The site on this Roseofilum transposase posed a problem of mixed chemistry. Its helices and adjoining loops set leucine, isoleucine and valine among many charged side chains, so an antibody Fv had to cover nonpolar surface while finding partners for the charges nearby. All structures and outcomes here were computed rather than measured, so every statement about binding is a computational prediction.

Target sequence: MNQKSYRRGRHSVTLLHVYLVFVVKYRRKVLATQIRLRITEILKELGKKMDFAVLEIDGEEDHIHLLIEYPPTYSISKLVNHLKGVSSRLLRKEFNLVPHSDHLWSPSYFAISCGGAPIEKIKQYIQQQGEKPPTAKLKGGA

Starting Fv: VH: QVQLQQWGAGLLKPSETLSLTCGVYGESVSNRLWSWVRQPPGKRLEWIGEIDGSGNPNYHPSLKSRVTISLDMSKNQFSLNLTSVTAADTAVYFCARVLFSKKQEDAPWGQGTLVTVSS VL: DIQMTQSPSFVSASVGDRVTITCRASQGVLRFLAWYQQKPGKAPKLVIYAASRLASGVPSRFSGSGSGTEFTLTISSLQPEDFATYYCQHLFEDSSFGQGTKLEIK

Backbone model:
């Protein structure tokens, strides 16, 4: 019973998922386990406020990756900008990870739509790996 | 050790623009988050907004259309502009450092400036 | 908009008493919560940050606890200089303050 609810708007029924990877600026290795746990808390709480769901999140010291279910009223770029902006600002209130005149995240990101892939397979990948983005597909694009 | 000093006009008429400046002494304005807070007479503190060391502000939604917070790195200052003031904007205005994270975390505040908007 | 509600609004207490003030947020703010002390005519002074960490120069009789939506400031043995108004503030993205708790001498 994993497909029990769709997102319903006035004129829409949707189930939109995106897989995202954010890389720390300059690949700084500042995301210790405590920091990644805090990022998870922040982003899930933000989702309650902004009406999106963080279904899975994991990462390593220099990146995170996320599975997000989101409303059709957000562009991917708007969602990404908000996720990065809020996490960076709140983490810097709690930790001195990077200079306040700089940014935590690289301006680039990886995003892939998950509409054709089984969500359970994507969740399992995130849970079991966590440390590697899907680099083969990114390099394949070059 | 870090001190904040603020200045600006304290008496305004309706529809004018409130303009306050906060000077930061003892550290670079680019190293921290900085905020403006106000307190109407006899009432609670009200957060206006904050600005980071890169000059990116974040404002309270109810004031966002009228407020501008700016960073001046050459003078080591940050400022508040609030347009189209009314009597409801009468308050003591404070600048403050926003920082939680480390050892030696005081949170210095400016001395306060009473701004009165005549009716 | 996250609303902050403090209780009680007033406390009448004697030197040496233990006082507890609570703050409730309408939505979760994790540990992005601070407590301030304000005396008449003065700027607020930070007492507790990150819900439970004591600010520099603040006596150890002050302590904070809580996370999410419910937070507590405790003064274990009141001193004459502790009579003031106390405010909580959340700093989760935007910010707001509680209405204050005035602590008066009995």
């Amino acid at each position: 019973m994993n497909q029990k609810s769709y997102r319903r708007g006035r004129h829409s029924v949707t189930l939109l998922h995106v897989y995202l990877v954010f890389v720390v600026k300059y690949r700084r290795k500042v995301l210790a386990t405590q920091i990644r746990l805090r990022i998870t808390e922040i982003l899930k709480e933000l989702g309650k406020k902004m009406d999106f769901a963080v279904l899975e999140i994991d990462g390593e010291e220099d990146h995170i990756h996320l599975l997000i279910e989101y409303p059709p009223t957000y562009s991917i770029s708007k969602l990404v900008n908000h996720l990065k902006g809020v996490s960076s600002r709140l983490l810097r209130k709690e930790f001195n990870l990077v200079p306040h005149s700089d940014h935590l995240w690289s301006p680039s990101y990886f995003a892939i739509s998950c509409g054709g892939a089984p969500i359970e397979k994507i969740k399992q990948y995130i849970q079991q790996q966590g440390e590697k983005p899907p680099t083969a597909k990114l390099k394949g694009g070059a | 050790q870090v001190q904040l000093q603020q200045w600006g006009a304290g008496l305004l008429k309706p529809s004018e623009t409130l303009s306050l400046t906060c000077g930061v002494y003892g550290e670079s304005v680019s190293n921290r988050l900085w905020s403006w807070v106000r307190q109407p007479p006899g009432k609670r503190l009200e957060w206006i907004g904050e600005i980071d060391g890169s000059g990116n502000p974040n404002y309270h939604p109810s004031l966002k259309s009228r407020v501008t917070i700016s960073l001046d790195m050459s003078k080591n200052q940050f400022s508040l502009n609030l347009t189209s003031v009314t009597a409801a904007d009468t308050a003591v205005y404070f600048c403050a450092r926003v920082l939680f994270s480390k050892k030696q975390e005081d949170a210095p505040w400016g001395q306060g400036t009473l701004v009165t908007v005549s009716s | 908009d996250i609303q902050m509600t403090q209780s009680p609004s007033f406390v009448s207490a004697s030197v040496g008493d233990r006082v507890t003030i609570t703050c409730r947020a309408s939505q979760g703010v994790l540990r992005f919560l601070a407590w301030y002390q304000q005396k008449p005519g003065k700027a607020p002074k930070l007492v507790i940050y990150a819900a439970s960490r004591l600010a520099s120069g603040v006596p150890s009789r002050f302590s904070g606890s809580g996370s999410g939506t419910e937070f507590t400031l405790t003064i274990s043995s009141l001193q004459p200089e502790d009579f003031a108004t106390y405010y909580c503030q959340h700093l989760f993205e935007d910010s707001s303050f509680g209405q204050g708790t005035k602590l008066e001498i009995k």

Residues were numbered sequentially along each chain, without an antibody numbering scheme. HC and LC denote the binder's heavy and light chains. In the starting model, HC lay against target residues from R89 to S101, while LC faced the target helices around I42 and L90.

## Step 1: HC 99

The first swap was L to A at position 99 of HC, a CDR-H3 residue without lasting target contact. It was strongly disfavored by the calculation, and no reliable pose emerged. Contacts did not explain this, although the leucine may have supported the loop's shape.

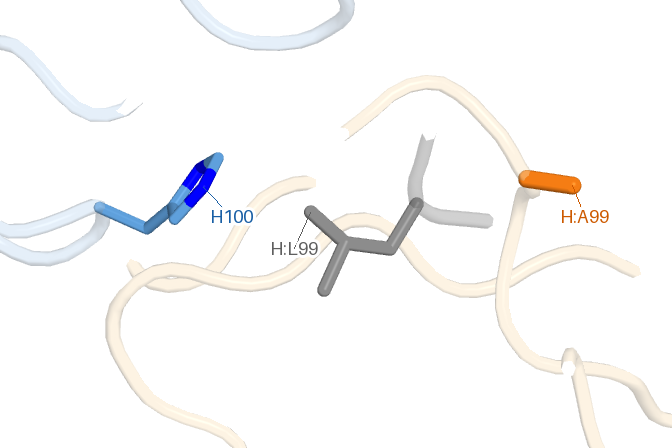
HC L to A at position 99, overlaid on the earlier pose near target H100, with the old side chain gray, the new one orange and target residues blue. Each close-up shows one of several predicted models, with close polar atoms joined by dashes; some don't hold up in repeat predictions, and the text doesn't count them.

## Step 2: HC 50

HC E50, in CDR-H2, formed salt bridges with target R89 and K93. Swapping E to R at position 50 was predicted to be highly deleterious. The variant could not be placed with confidence, probably because a positive charge now faced two others.

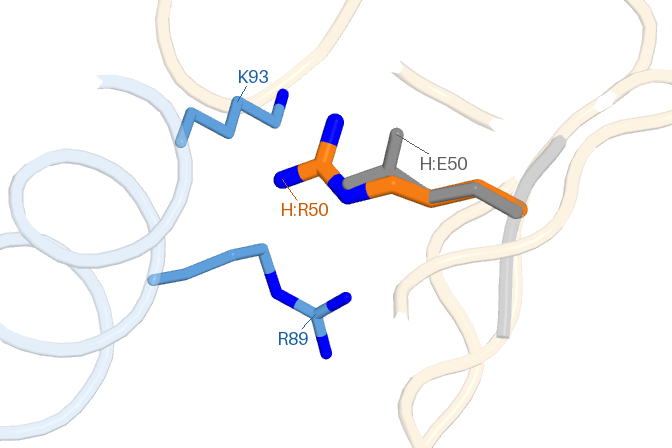
HC E to R at position 50, overlaid on the earlier pose with target R89 and K93.

## Step 3: HC 53 and LC 32

This step combined G to S at position 53 of HC with F to L at position 32 of LC. The glycine grazed target H100 and S101, and the phenylalanine rested on target I42, L90 and E94. The pair greatly underperformed in silico, leaving the binding mode uncertain. Crowding in CDR-H2 or loss of aromatic packing could each have been responsible.

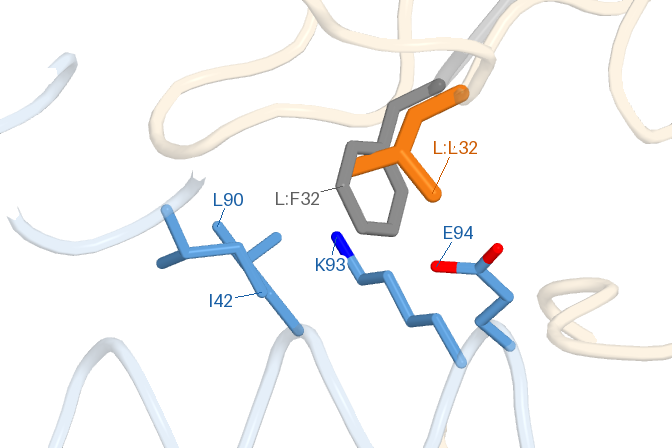
LC F to L at position 32, overlaid on the earlier pose with target I42, L90, K93 and E94.

## Step 4: HC 33

In CDR-H1, HC L33 lay against target K93 and H100. With L to F at position 33, the modelled interface improved greatly, and this became the best design so far. The ring kept both contacts and reached target R89 and R92, its broad face probably suiting the long aliphatic stems of these basic residues. Elsewhere, HC N58 gained packing against target R89, and LC L91 lost a backbone hydrogen bond to target K93.

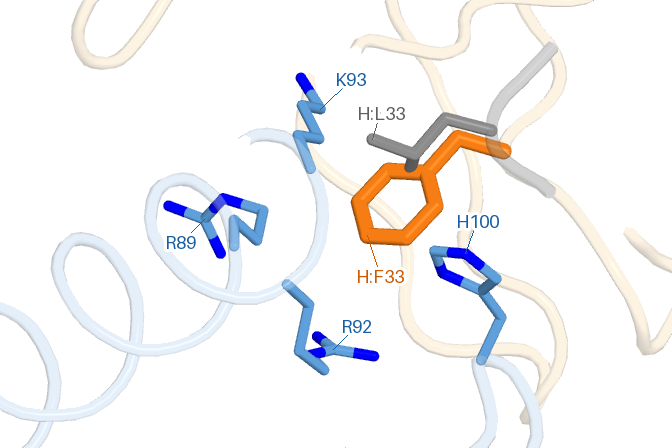
HC L to F at position 33, with target R89, R92, K93 and H100.

## Step 5: HC 33 and LC 31

Next came F to Q at position 33 of HC and R to Q at position 31 of LC. The ring had covered target R89, R92, K93 and H100, whereas the arginine only brushed target R38. The predicted effect was strongly negative, with no dependable pose. Loss of the ring was a plausible cause, given step 4, but the swaps were not separated.

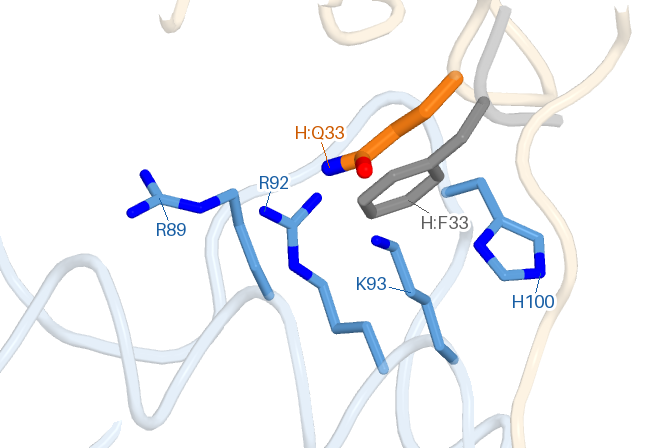
HC F to Q at position 33, overlaid on the earlier pose with target R89, R92, K93 and H100.

## Step 6: HC 100, HC 103 and LC 94

HC received F to Y at position 100 and K to E at position 103, while LC received D to Y at position 94. HC F100 had leaned on target K93, HC K103 had no regular partner, and LC D94 had formed a salt bridge with target K49. The calculation favored the combination, and all three were carried forward.

HC Y100 stayed against target K93, and HC E103 made a hydrogen bond to target N96. LC Y94 merely skimmed target K49 and H82, and HC F33 lost contact with target H100. The new hydrogen bond may have helped, though no single swap could be credited.

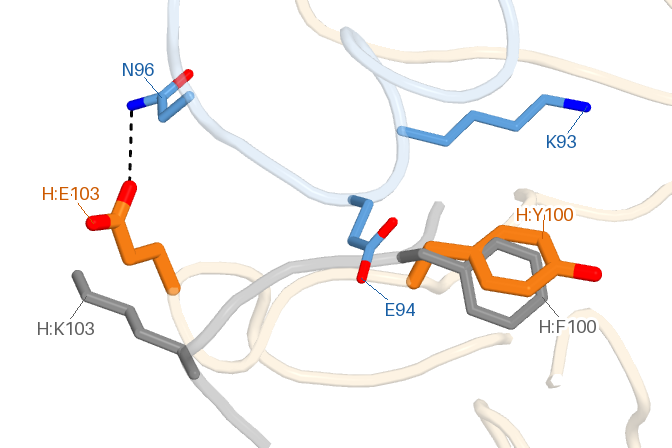
HC F to Y at position 100 and K to E at position 103, with target K93, E94 and N96.

## Step 7: HC 102

At this stage HC K102 had no persistent target contact. Swapping K to S at position 102 was predicted to be neutral, so the lysine stayed. The serine lightly touched target E94, which also gained a backbone hydrogen bond with HC Y100, apparently without net benefit.

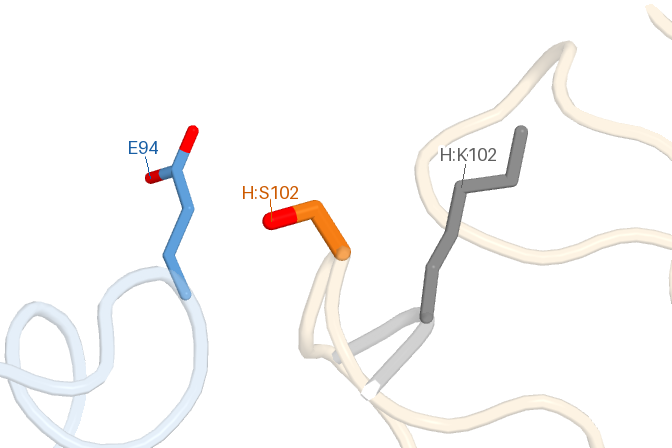
HC K to S at position 102, with target E94.

## Step 8: HC 100, LC 31 and LC 91

Y to H at position 100 of HC was joined by two LC swaps, R to L at position 31 and L to S at position 91. The old residues respectively lay against target K93, sat near the like charge of target R38, and grazed target L90. The modelled interface deteriorated sharply, and no credible pose remained. Smaller, more polar residues at HC 100 and LC 91 may have weakened the packing, but the cause was unresolved.

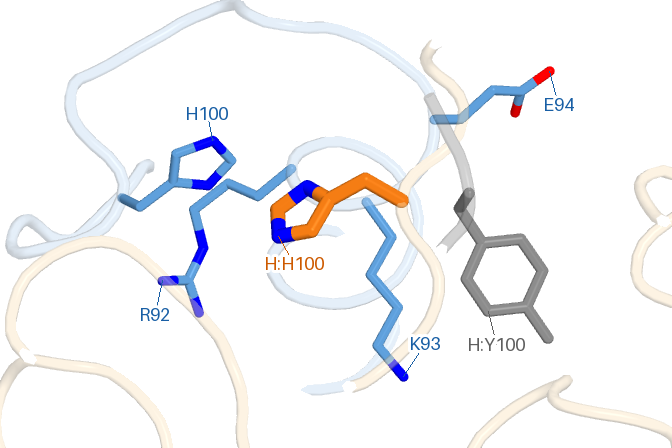
HC Y to H at position 100, overlaid on the earlier pose with target R92, K93, E94 and H100.

## Step 9: LC 31

LC R31, in CDR-L1, still held its positive charge close to target R38. On its own, R to S at position 31 was predicted to be beneficial and was retained. The serine formed a hydrogen bond with target R38, so a small polar partner had probably replaced a repulsion.

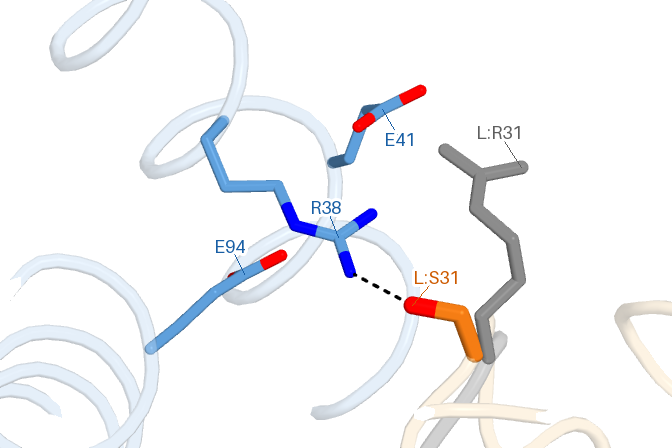
LC R to S at position 31, with target R38, E41 and E94.

## Step 10: LC 30, 91 and 92

LC received L to F at position 30, L to R at position 91 and F to M at position 92. LC L30 had contacted target R38, E41, I42 and E45, LC L91 had brushed target L90, and LC F92 had covered target I42, E45, L46 and L90. This variant underperformed the best design so far in silico.

It adopted a different pose, with LC F30 against target H82, G85 and V86. LC R91 just reached target K49, and LC M92 grazed target K49 and R89. Together the swaps seemed to have spoiled the original nonpolar fit.

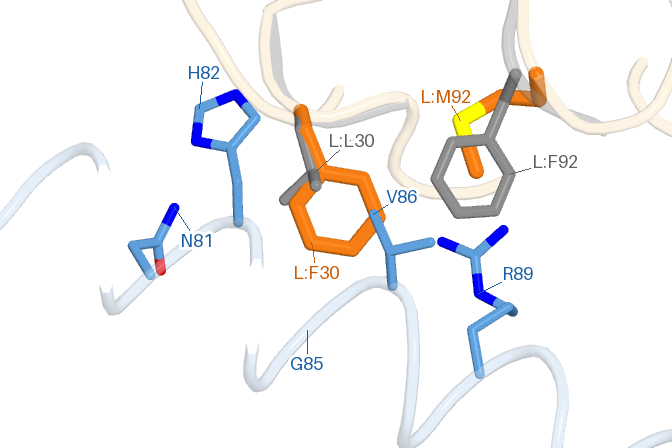
LC L to F at position 30 and F to M at position 92, with the old binder overlaid on the new pose near target H82, G85, V86 and R89.

## Step 11: LC 29

LC V29 had no consistent contact with the target. The swap V to K at position 29 was heavily disfavored by the calculation and yielded no trustworthy pose. No lost contact accounted for this; the valine may have anchored CDR-L1 from within, a role ill suited to a charged residue.

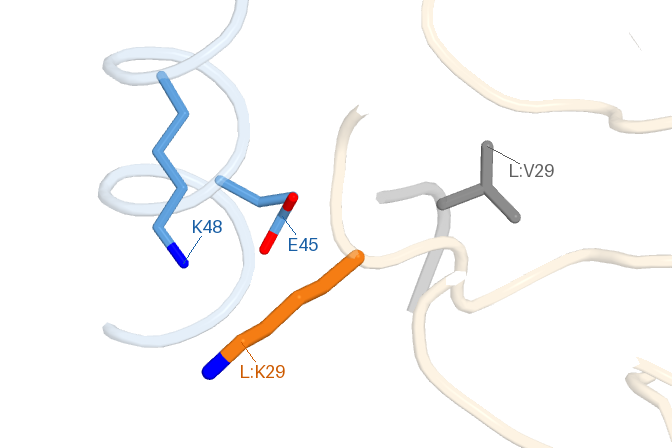
LC V to K at position 29, overlaid on the earlier pose with target E45 and K48.

## Step 12: LC 31 and 94

LC S31 was hydrogen-bonded to target R38, and LC Y94 skimmed target K49 and H82. With S to D at position 31 and Y to D at position 94, the predicted effect was negligible, and neither was kept. LC D31 formed a salt bridge with target R38, but LC D94 scarcely reached target K49. LC F32 lost contact with target E94, and LC E93 lost its hydrogen bond to target H82, so gains and losses may have cancelled.

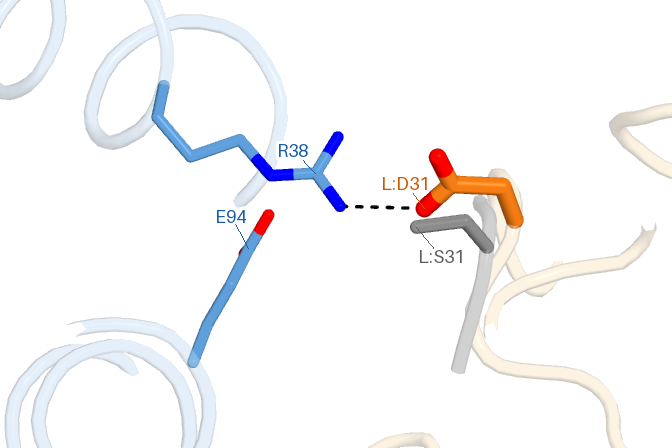
LC S to D at position 31, with target R38 and E94.

## Step 13: HC 98 and LC 91

V to A at position 98 of HC accompanied L to H at position 91 of LC. The valine had rested on target K93, and the leucine had lightly touched target L90. The modelled interface improved, and both swaps were adopted.

HC A98 had no stable contact, and LC H91 only brushed target L90 and K93. However, HC S101 now met target E94, and HC K102 met target K93 and E94, while HC E103 lost its hydrogen bond to target N96. The benefit may therefore have come indirectly, through a resettling of CDR-H3.

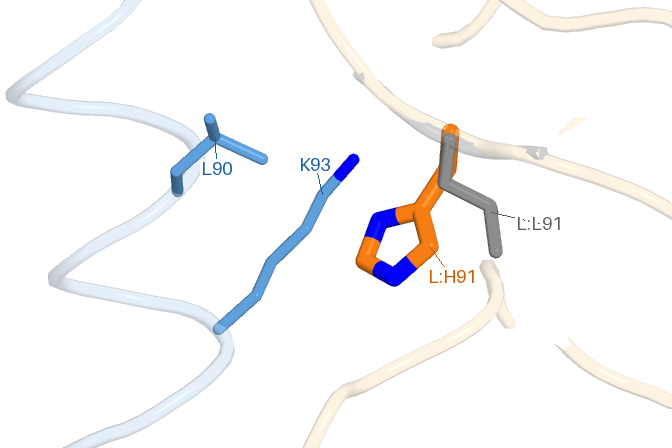
LC L to H at position 91, with target L90 and K93.

## Step 14: HC 50

HC E50 now formed a salt bridge with target K93 alone. For E to Q at position 50, the predicted effect was severely negative, and no convincing pose was found. Glutamine preserves the size but removes the charge, so this result and step 2 suggested that the negative charge itself mattered.

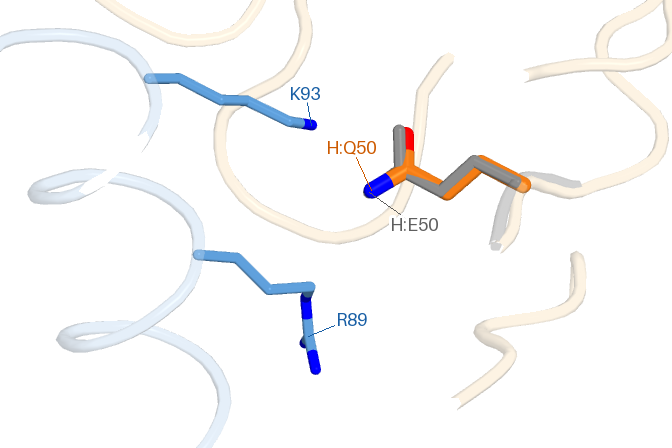
HC E to Q at position 50, overlaid on the earlier pose with target R89 and K93.

## Step 15: HC 30, HC 58 and LC 92

HC took S to N at position 30 and N to D at position 58, and LC took F to L at position 92. HC S30 had shared a backbone hydrogen bond with target S101, HC N58 had lain against target R89, and LC F92 had covered target E45, L46 and L90. The set was predicted to be markedly deleterious, with no well-defined pose. Losing the ring may have contributed, as in step 10, but it was never tested alone.

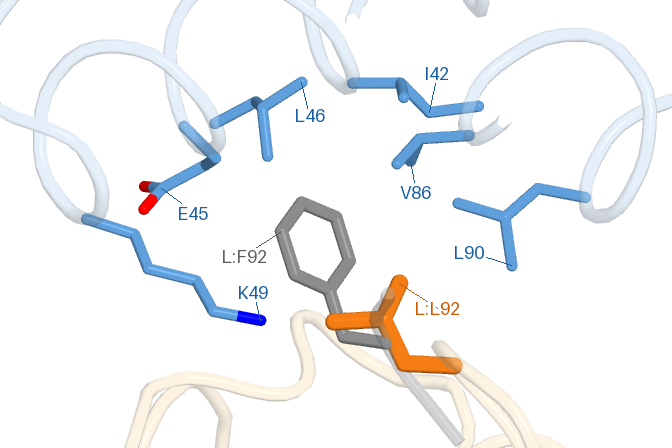
LC F to L at position 92, with target I42, E45, L46, K49, V86 and L90.

## The resulting design

The design from step 13 was the best overall, with a confidently modelled interface that far outperformed the start in silico. It carried HC F33, A98, Y100 and E103, and LC S31, H91 and Y94.

Final Fv: VH: QVQLQQWGAGLLKPSETLSLTCGVYGESVSNRFWSWVRQPPGKRLEWIGEIDGSGNPNYHPSLKSRVTISLDMSKNQFSLNLTSVTAADTAVYFCARALYSKEQEDAPWGQGTLVTVSS VL: DIQMTQSPSFVSASVGDRVTITCRASQGVLSFLAWYQQKPGKAPKLVIYAASRLASGVPSRFSGSGSGTEFTLTISSLQPEDFATYYCQHHFEYSSFGQGTKLEIK

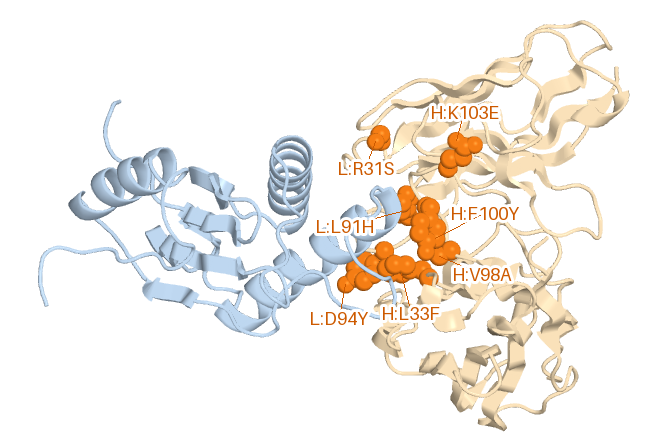
The final complex, with the target pale blue, the binder pale orange and side chains that differ from the start as orange spheres.

## What the target wanted

The predictions favored meeting the target's basic cluster with both a ring and a negative charge. Single swaps supported phenylalanine at HC 33, across target R89, R92, K93 and H100, and glutamate at HC 50, paired with target K93. HC D52 added a salt bridge to target R92, and HC Y100 covered target K93 and H100.

On LC, the predictions favored serine over arginine at position 31, opposite target R38; aspartate was tolerated in a paired swap. LC L30, F32 and F92 together covered target I42, L46 and L90, and LC E93 paired with target K49. Bulky nonpolar residues appeared to suit this patch, although they were only replaced in combinations.

The calculations argued against removing the charge at HC 50, placing arginine opposite the target's basic residues, shrinking HC L99 or putting lysine at LC 29. The last two suggested that residues without steady target contact could still be needed, probably to hold the binding loops in shape.